Interviewer: The antibody Fv covers a surface of strands, loops and the end of a helix on a ribosomal protein S18 acetylase RimI-like enzyme.

The target is: MTIMAPLGYELAAGIPSVDDYVRLRVAAGLGGRTQEAAAAGLPNTWFGVLVAHQKEVVGMGRIIGDGGCFFQIVDMAVDPRHQGKGLGQCIMRALVEHLKAHAPDSAYISLIAVRRAQSLYERFGFRPTRGLGMSLDLS

The starting design is: VH: QVQLVQSGAEVKKPGASVKVSCKAFGYTFTSHDIHWVRQAPGQGLEWVGWIVPNTGKTNYAQKFQGRVTMTRDTSISTAYMELSRLRSDDTAVYYCARFVRPGLAFDIWGQGTMVTVSS VL: DIQMTQSPSSVSASVGDRVTIACRASESRLSFLNWYQQRPGKAPQLLIYAASRLASGVPSRFSGSGSGTDFTLTINSLQPEDFATYYCQQYYFNIVTFGGGTKLEIK

Modelled complex:
């Protein structure tokens, strides 16, 4: 199985540094996380994908979950300077291919889609859930 | 305690097949991928492939595609690797290893199974 | 395909020395790199994972560092039991690659 990045980009399995993580979330409009929260959370990534341009990390995506029943795709982000070049699609392909290869048969895979990314996720078979998505803000 | 225990040494002639077992103890067998890695005498480590015990899905290094089959029996927490059409350069110690995340590393290895292929 | 090059292929050092072993990937790496110790006649053992984290039970004289294509394993205050071969390893989209190994001989 071969997953190819667009010309000029390198795709790798991995998690970002805390600094790259926080920078990419803010740049992509996902909001920040504190340095402490990122440092605590990133090591618990089930599988992660990075995209680099000239050795700078400019894209990411992560799978979190219990390794069995529930998995969620989080932190899909591409630096605005590099959007529109198919990077989101290659990140999603890598994440979904890994889920197909390694996740148990009854795994439930979810994500929260920002509107502008909905068509990307639908290409990989994600559809709106039958149930209502709900969230809690602790701030 | 967590361990992987492999079947004993095998001596085979060229053209034969060998099937090595790897039994898991002390953890939920279906929660971790099992990888197989071999080491020819005096040589480095060479990845053979992996199996997902829960689903039975496999992936093999291209060098072994068509000659290796990895299976498992979840009822006895055991993984298997079978290599067919053996050649003398298949002589090696074969290890099974447990895959862990997020490091994507092997934290527990079996003791190894020496497979000798000679005429 | 991705290649992992270790250097040096062998090194001789004295007890108490500091030894550094390098691992270089043929393509840029933003992912985990892991290190294993293999004593003669034994299975490999995980030493360092995620480039710099010590595996359980590993003495603090071992450390790992690096990113991108260049990674190092350092052994401070070399002990006689550190006589072994050391391998780096990386995972790349369902494929595993090992370095060629570095044999550490104690004078």
């Amino acid at each position: 199985m071969t997953i190819m990045a667009p010309l000029g980009y390198e795709l790798a399995a991995g998690i970002p540094s805390v600094d790259d993580y926080v920078r990419l979330r803010v740049a992509a409009g996902l909001g920040g996380r504190t340095q402490e929260a990122a440092a605590a959370g990133l090591p618990n990534t089930w599988f992660g994908v990075l995209v680099a341009h000239q050795k700078e990390v400019v894209g990411m995506g992560r799978i979190i979950g219990d390794g069995g029943c529930f998995f969620q795709i989080v932190d899909m982000a591409v630096d605005p300077r590099h959007q529109g070049k198919g990077l989101g699609q290659c990140i999603m392909r890598a994440l979904v291919e890994h889920l197909k290869a390694h996740a148990p048969d009854s795994a439930y895979i979810s994500l929260i889609a920002v509107r502008r990314a909905q068509s990307l996720y639908e290409r990989f078979g994600f559809r709106p859930t039958r149930g209502l998505g709900m969230s809690l803000d602790l701030s | 305690q967590v361990q992987l225990v492999q079947s004993g040494a095998e001596v085979k002639k060229p053209g034969a097949s060998v099937k090595v077992s790897c039994k898991a103890f002390g953890y939920t067998f279906t929660s971790h991928d099992i990888h197989w890695v071999r080491q020819a005498p005096g040589q480095g480590l060479e990845w053979v492939g992996w199996i997902v015990p829960n689903t039975g899905k496999t992936n093999y290094a291209q060098k072994f595609q068509g000659r290796v089959t990895m299976t498992r029996d979840t009822s006895i927490s055991t993984a298997y690797m079978e290599l067919s059409r053996l050649r003398s350069d298949d002589t090696a110690v074969y290890y099974c290893a447990r895959f862990v995340r997020p490091g994507l590393a092997f934290d527990i290895w079996g003791q190894g199974t020496m497979v000798t292929v000679s005429s | 395909d991705i290649q992992m090059t270790q250097s040096p292929s062998s090194v001789s050092a004295s007890v108490g020395d500091r030894v550094t072993i390098a691992c270089r990937a043929s393509e840029s790496r933003l992912s985990f790199l892991n290190w294993y110790q293999q004593r003669p006649g034994k299975a490999p053992q995980l030493l360092i994972y995620a480039a710099s984290r010590l595996a359980s039970g590993v003495p603090s004289r071992f450390s790992g560092s690096g990113s991108g294509t260049d990674f190092t394993l350092t052994i401070n205050s070399l002990q006689p039991e550190d006589f072994a071969t050391y391998y780096c390893q990386q995972y790349y989209f369902n494929i595993v690659t090992f370095g060629g190994g570095t044999k550490l001989e104690i004078k």

How should we read the comparisons?

Designer: Structures and binding outcomes alike are computed predictions, not assay measurements. Binder residues carry VH or VL, and unprefixed residues are the target's. Numbering is sequential along each chain, following no antibody scheme.

Interviewer: VH T55 touches target P104, VH K57 hydrogen-bonds to K100's backbone and touches A101, and VL N94 hydrogen-bonds to H98 and H102. Do VH T55G, VH K57W and VL N94Q together strengthen binding?

Designer: No, predicted binding weakens greatly, with no reliable pose. Disrupted hydrogen bonds may contribute, but no single mutation can be blamed.

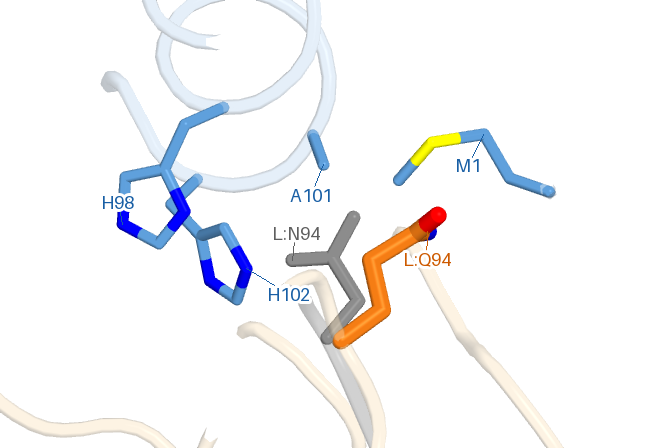
VL N94Q overlaid on the earlier pose near H98 and H102, with the old side chain gray, the new orange and target residues blue. Dashes in these pictures mark polar contacts in a single prediction; some don't hold up in repeat predictions, and the text doesn't count them.

Interviewer: VH N54 rests on P104, and VL F32 on I15. How does VH N54D with VL F32Q fare?

Designer: It fares better in prediction and becomes the running best. VH D54 keeps P104, while VL Q32 meets G14. Glutamine may suit the backbone exposed at glycine, though either mutation could be responsible.

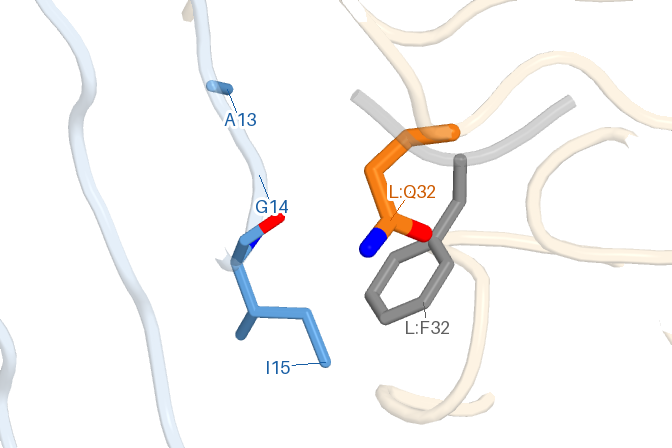
VL F32Q beside target A13, G14 and I15.

Interviewer: VH K57 bonds to K100's backbone, VL R29 grazes L11 and A12, and VL L30 sits against A12 and A52. Which way does binding move with VH K57R, VL R29K and VL L30I?

Designer: Sharply downward in the model, without a dependable pose. All three preserve chemical character, so shape may matter somewhere among them.

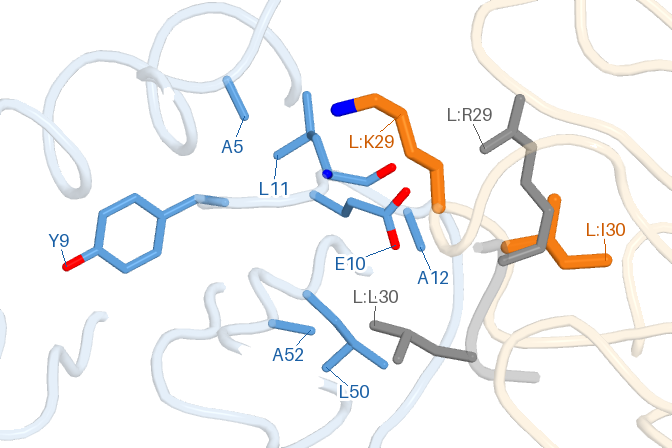
VL L30I and VL R29K overlaid on the earlier pose near target L11, A12 and A52.

Interviewer: VH R101, in CDR-H3, lies against W46 and H98, hydrogen-bonding to H98 and W46's backbone. Does VH R101S strengthen binding, combined with VH D54Y at P104 and VL Q32F at G14?

Designer: No, predicted binding is far weaker, and the placement is uncertain. Serine probably cannot reach arginine's partners, though the other mutations may contribute.

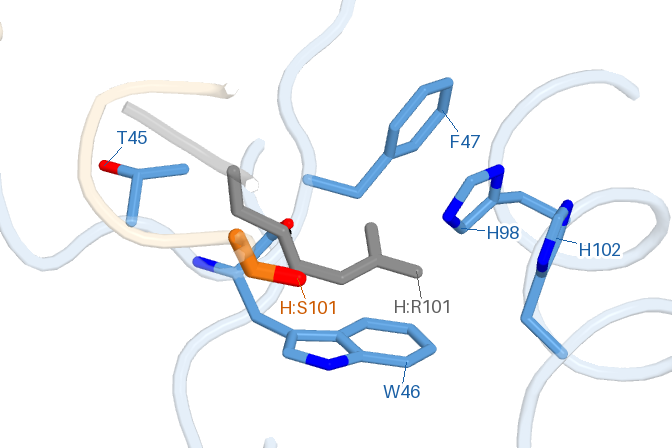
VH R101S near target W46 and H98.

Interviewer: VH W50, in CDR-H2, leans on H102. How does VH W50H fare?

Designer: Worse, by prediction. Histidine still meets H102, but VH L104 loses A13. The larger ring may help support the neighboring loop.

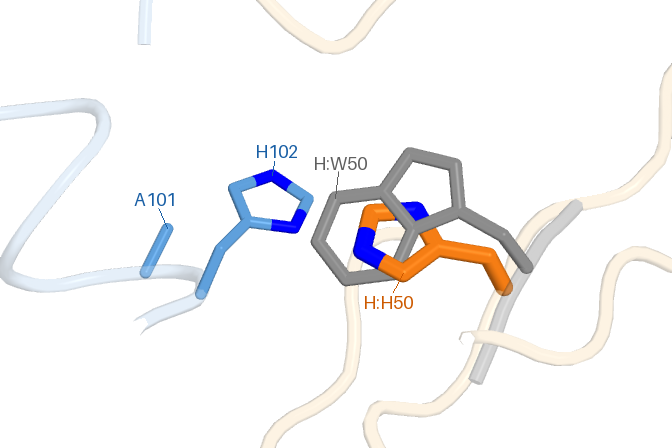
VH W50H beside target A101 and H102.

Interviewer: VH L104 covers A13 and F47. Where does VH L104P take binding?

Designer: Steeply downward in prediction, leaving no trustworthy pose. Proline probably sacrifices hydrophobic contact and constrains the CDR-H3 backbone.

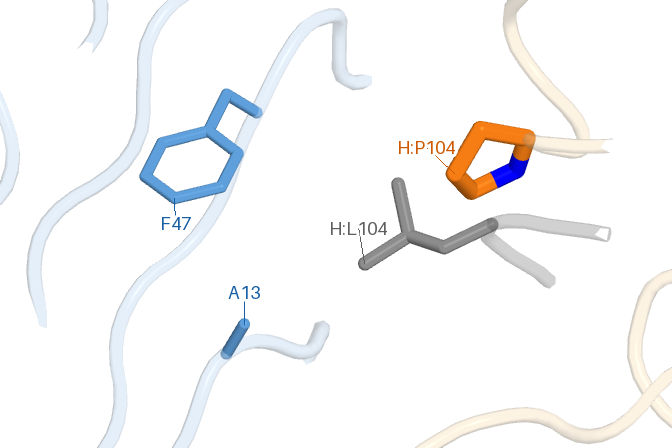
VH L104P beside target A13 and F47.

Interviewer: VH D54 touches P104, VH A105 has no stable target contact, and VL Y92 brushes I3 and L11. Do VH D54N, VH A105L and VL Y92N strengthen binding?

Designer: Yes, stronger binding is predicted, and all three carry forward. VH N54 keeps P104, and neither of the others steadily touches the target, but VH P102 gains I15, P43 and T45. The loops may settle differently, though no mutation earns sole credit.

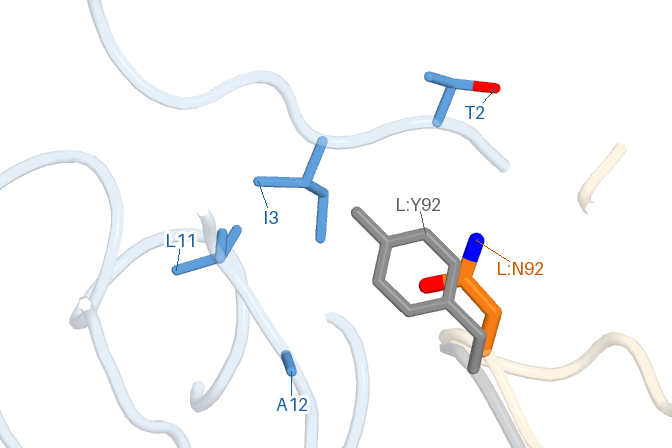
VL Y92N near target I3, L11 and A12.

Interviewer: VH D33, in CDR-H1, hydrogen-bonds to H102. How does VH D33T fare?

Designer: Far worse in the model, with no convincing placement. Threonine probably cannot replace the carboxylate as a partner for that histidine.

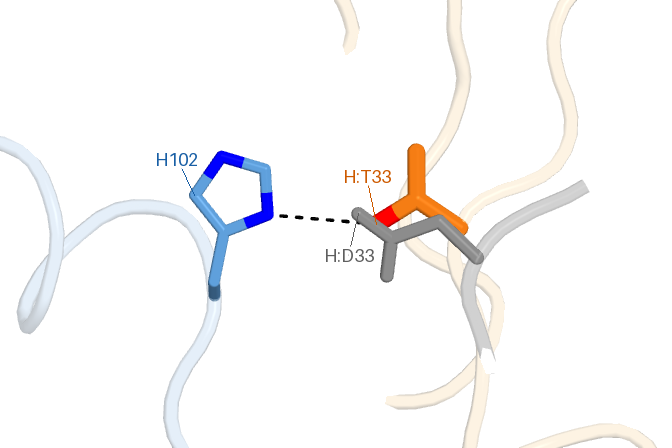
VH D33T beside target H102.

Interviewer: VL N94, in CDR-L3, also hydrogen-bonds to H102. Which way does binding move with VL N94I?

Designer: Predicted binding stays roughly flat, so the running best stands. Isoleucine loses the bond and only skims M1 and A101, suggesting that this bond is dispensable.

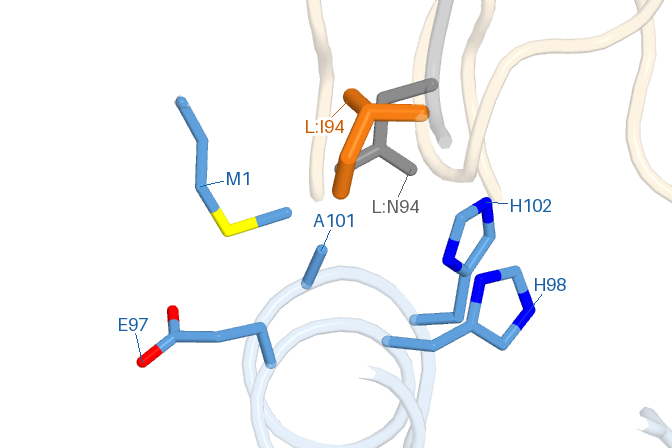
VL N94I near target M1, A101 and H102.

Interviewer: VH R101 holds W46 and H98, while VL R29 grazes L11 and A12. Does VH R101F with VL R29I strengthen binding?

Designer: No, modelled binding weakens greatly. Phenylalanine contacts G14, I15 and T45 through G48, while VL I29 has no steady partner. VH P102 loses T45, VL Q32 loses G14, and VL N94 loses its H102 bond. Aromatic packing seems a poor substitute for arginine's hydrogen bonds.

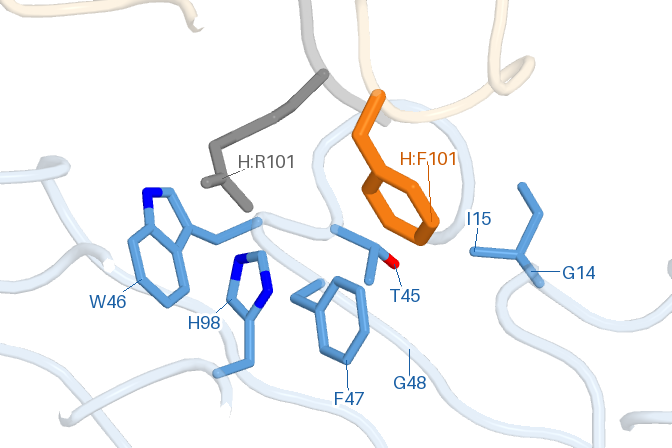
VH R101F among target I15, W46, F47 and H98.

Interviewer: VH P102 nestles against I15, P43 and T45. How does VH P102S fare?

Designer: Far worse in prediction, with no settled pose. Proline's ring likely supplies both nonpolar contact and loop rigidity, which serine lacks.

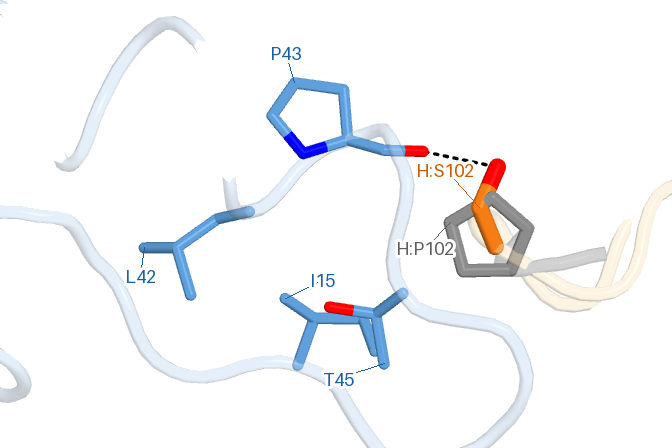
VH P102S near target I15, P43 and T45.

Interviewer: At that same patch, where does VH P102A take binding, together with VL Q32M at G14 and VL N94Q at H102?

Designer: Far downward, the model says, and the pose is again unreliable. That fits a need for proline, although alanine's effect is not isolated.

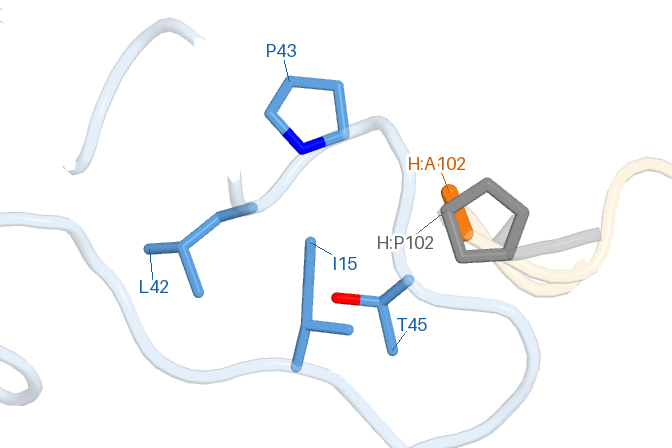
VH P102A near target I15, P43 and T45.

Interviewer: Do VL Q32M and VL N94Q strengthen binding alongside VH R101F, which replaces the partner of W46 and H98?

Designer: No, expected binding is much weaker, and the binder shifts. Phenylalanine meets A13 through I15, F47 and G48, methionine meets L11 and A12, and glutamine bonds to M1's backbone. VH K57 gains a bond to A103's backbone, but VH N54 loses P104, and VH P102 loses I15 and P43. Arginine may be what holds CDR-H3 in register.

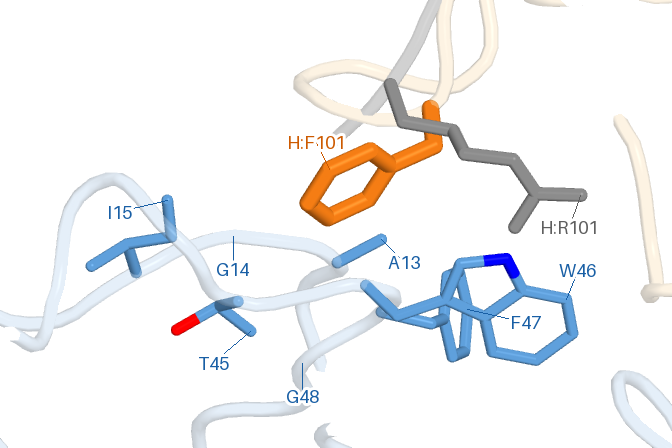
VH R101F near target I15, W46 and F47, with the old binder overlaid on the new pose.

Interviewer: VL R29 skims L11 and A12, and VL Y91 rests against H98. How does VL R29Q with VL Y91F fare?

Designer: Worse, as computed. Glutamine grazes A12, while phenylalanine leaves H98 and only brushes A13 and F47. Tyrosine's hydroxyl may orient the ring toward the histidines, though both mutations could matter.

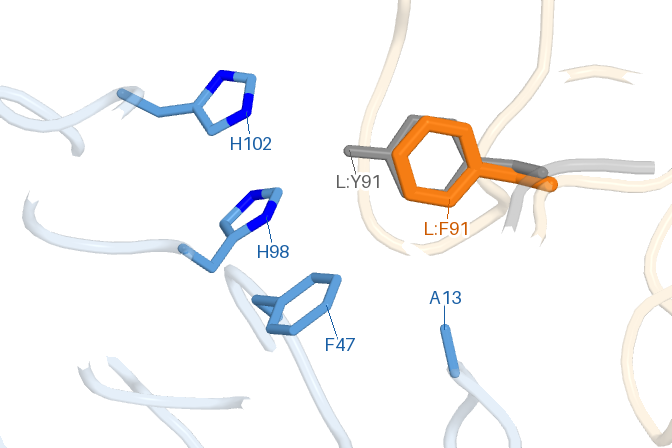
VL Y91F among target A13, F47, H98 and H102.

Interviewer: Which way does binding move with VL R29I alone, at that light CDR-L1 contact with L11 and A12?

Designer: Upward in prediction, making this the running best. Isoleucine merely grazes A12. Elsewhere, VH W50 gains A101, and VH K57 gains a bond to A103's backbone and a salt bridge with D105. VH N54 loses P104, VH L104 loses A13, and VL Q32 loses G14. The local contacts don't explain the gain, but it points to VH R101F as the problem in their earlier pairing.

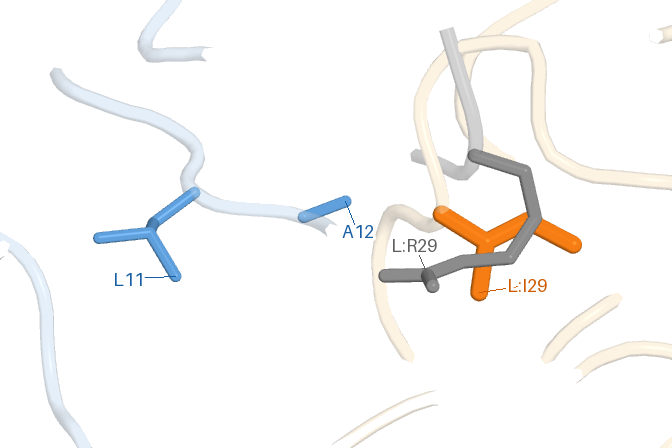
VL R29I beside target L11 and A12.

Interviewer: VL I29 grazes A12, and VL F93 lies on I3 and L11. Do VL I29W and VL F93Y strengthen binding?

Designer: No, predicted binding falls sharply, with no credible pose. Tryptophan may be too bulky, or the added hydroxyl may suit that hydrophobic patch poorly.

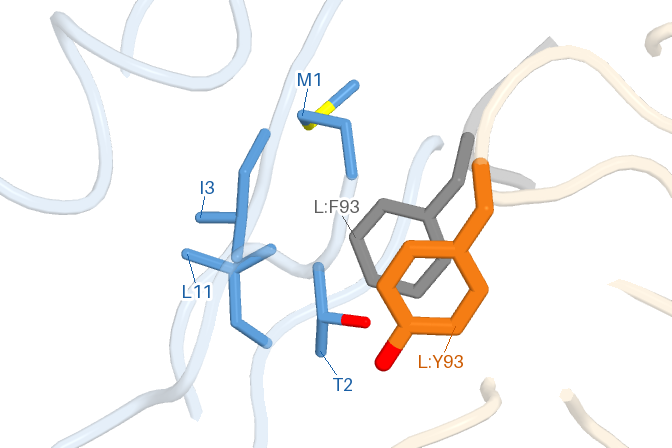
VL F93Y overlaid on the earlier pose near target I3 and L11.

Interviewer: VH R101 bonds to W46 and H98, VL I29 brushes A12, and VL N92 now touches A12 and bonds to A13's backbone. How does the variant with VH R101I, VL I29V and VL N92M fare?

Designer: Far worse in the model. VH I101 touches F47 and both VL positions keep A12, but those hydrogen bonds vanish, plausibly explaining the drop. VH L104 regains A13, while VH P102 loses I15 and T45, and VL Y91 loses H98.

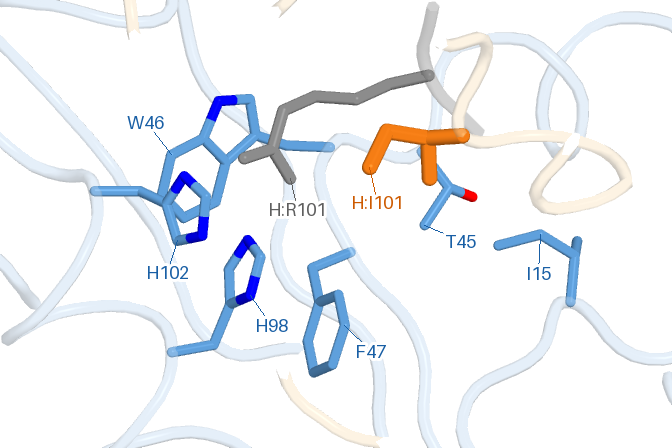
VH R101I near target W46, F47 and H98.

Interviewer: Which design is best overall?

Designer: The one carrying VH A105L, VL R29I, VL F32Q and VL Y92N, with VH N54 restored. It is predicted to bind far better than the start, with a confidently modelled interface.

Its sequence is: VH: QVQLVQSGAEVKKPGASVKVSCKAFGYTFTSHDIHWVRQAPGQGLEWVGWIVPNTGKTNYAQKFQGRVTMTRDTSISTAYMELSRLRSDDTAVYYCARFVRPGLLFDIWGQGTMVTVSS VL: DIQMTQSPSSVSASVGDRVTIACRASESILSQLNWYQQRPGKAPQLLIYAASRLASGVPSRFSGSGSGTDFTLTINSLQPEDFATYYCQQYNFNIVTFGGGTKLEIK

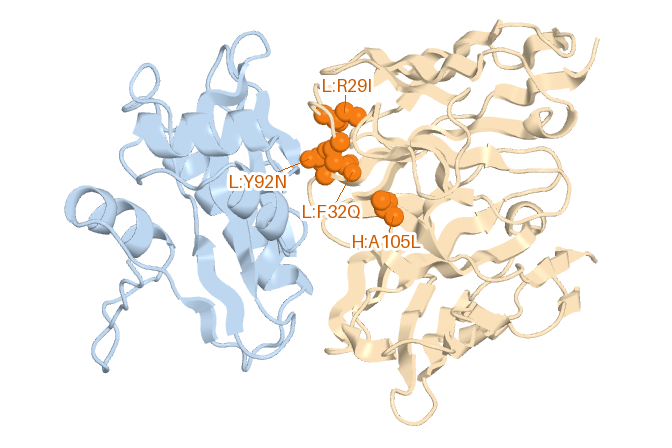
The final complex, with the target pale blue, the binder pale orange and side chains that differ from the start as orange spheres.

Interviewer: What does this target want from a binder?

Designer: The predictions favor a CDR-H3 with VH R101 hydrogen-bonding to W46 and H98, rigid VH P102 against I15, P43 and T45, and hydrophobic VH L104 on F47. Near H102, they favor acidic VH D33 and the large ring of VH W50. On less direct evidence, they favor VH K57's charge beside D105, VL Y91 bonding to H102, VL N92 bonding to A13's backbone, and nonpolar VL L30 and VL F93 over the strands.

There is more freedom at VL 29, where isoleucine beats arginine, and at VL 94, which tolerates isoleucine. The predictions argue against removing the CDR-H3 proline, adding another at VH 104, or trading the hydrogen bonds of VH R101 for hydrophobic contact.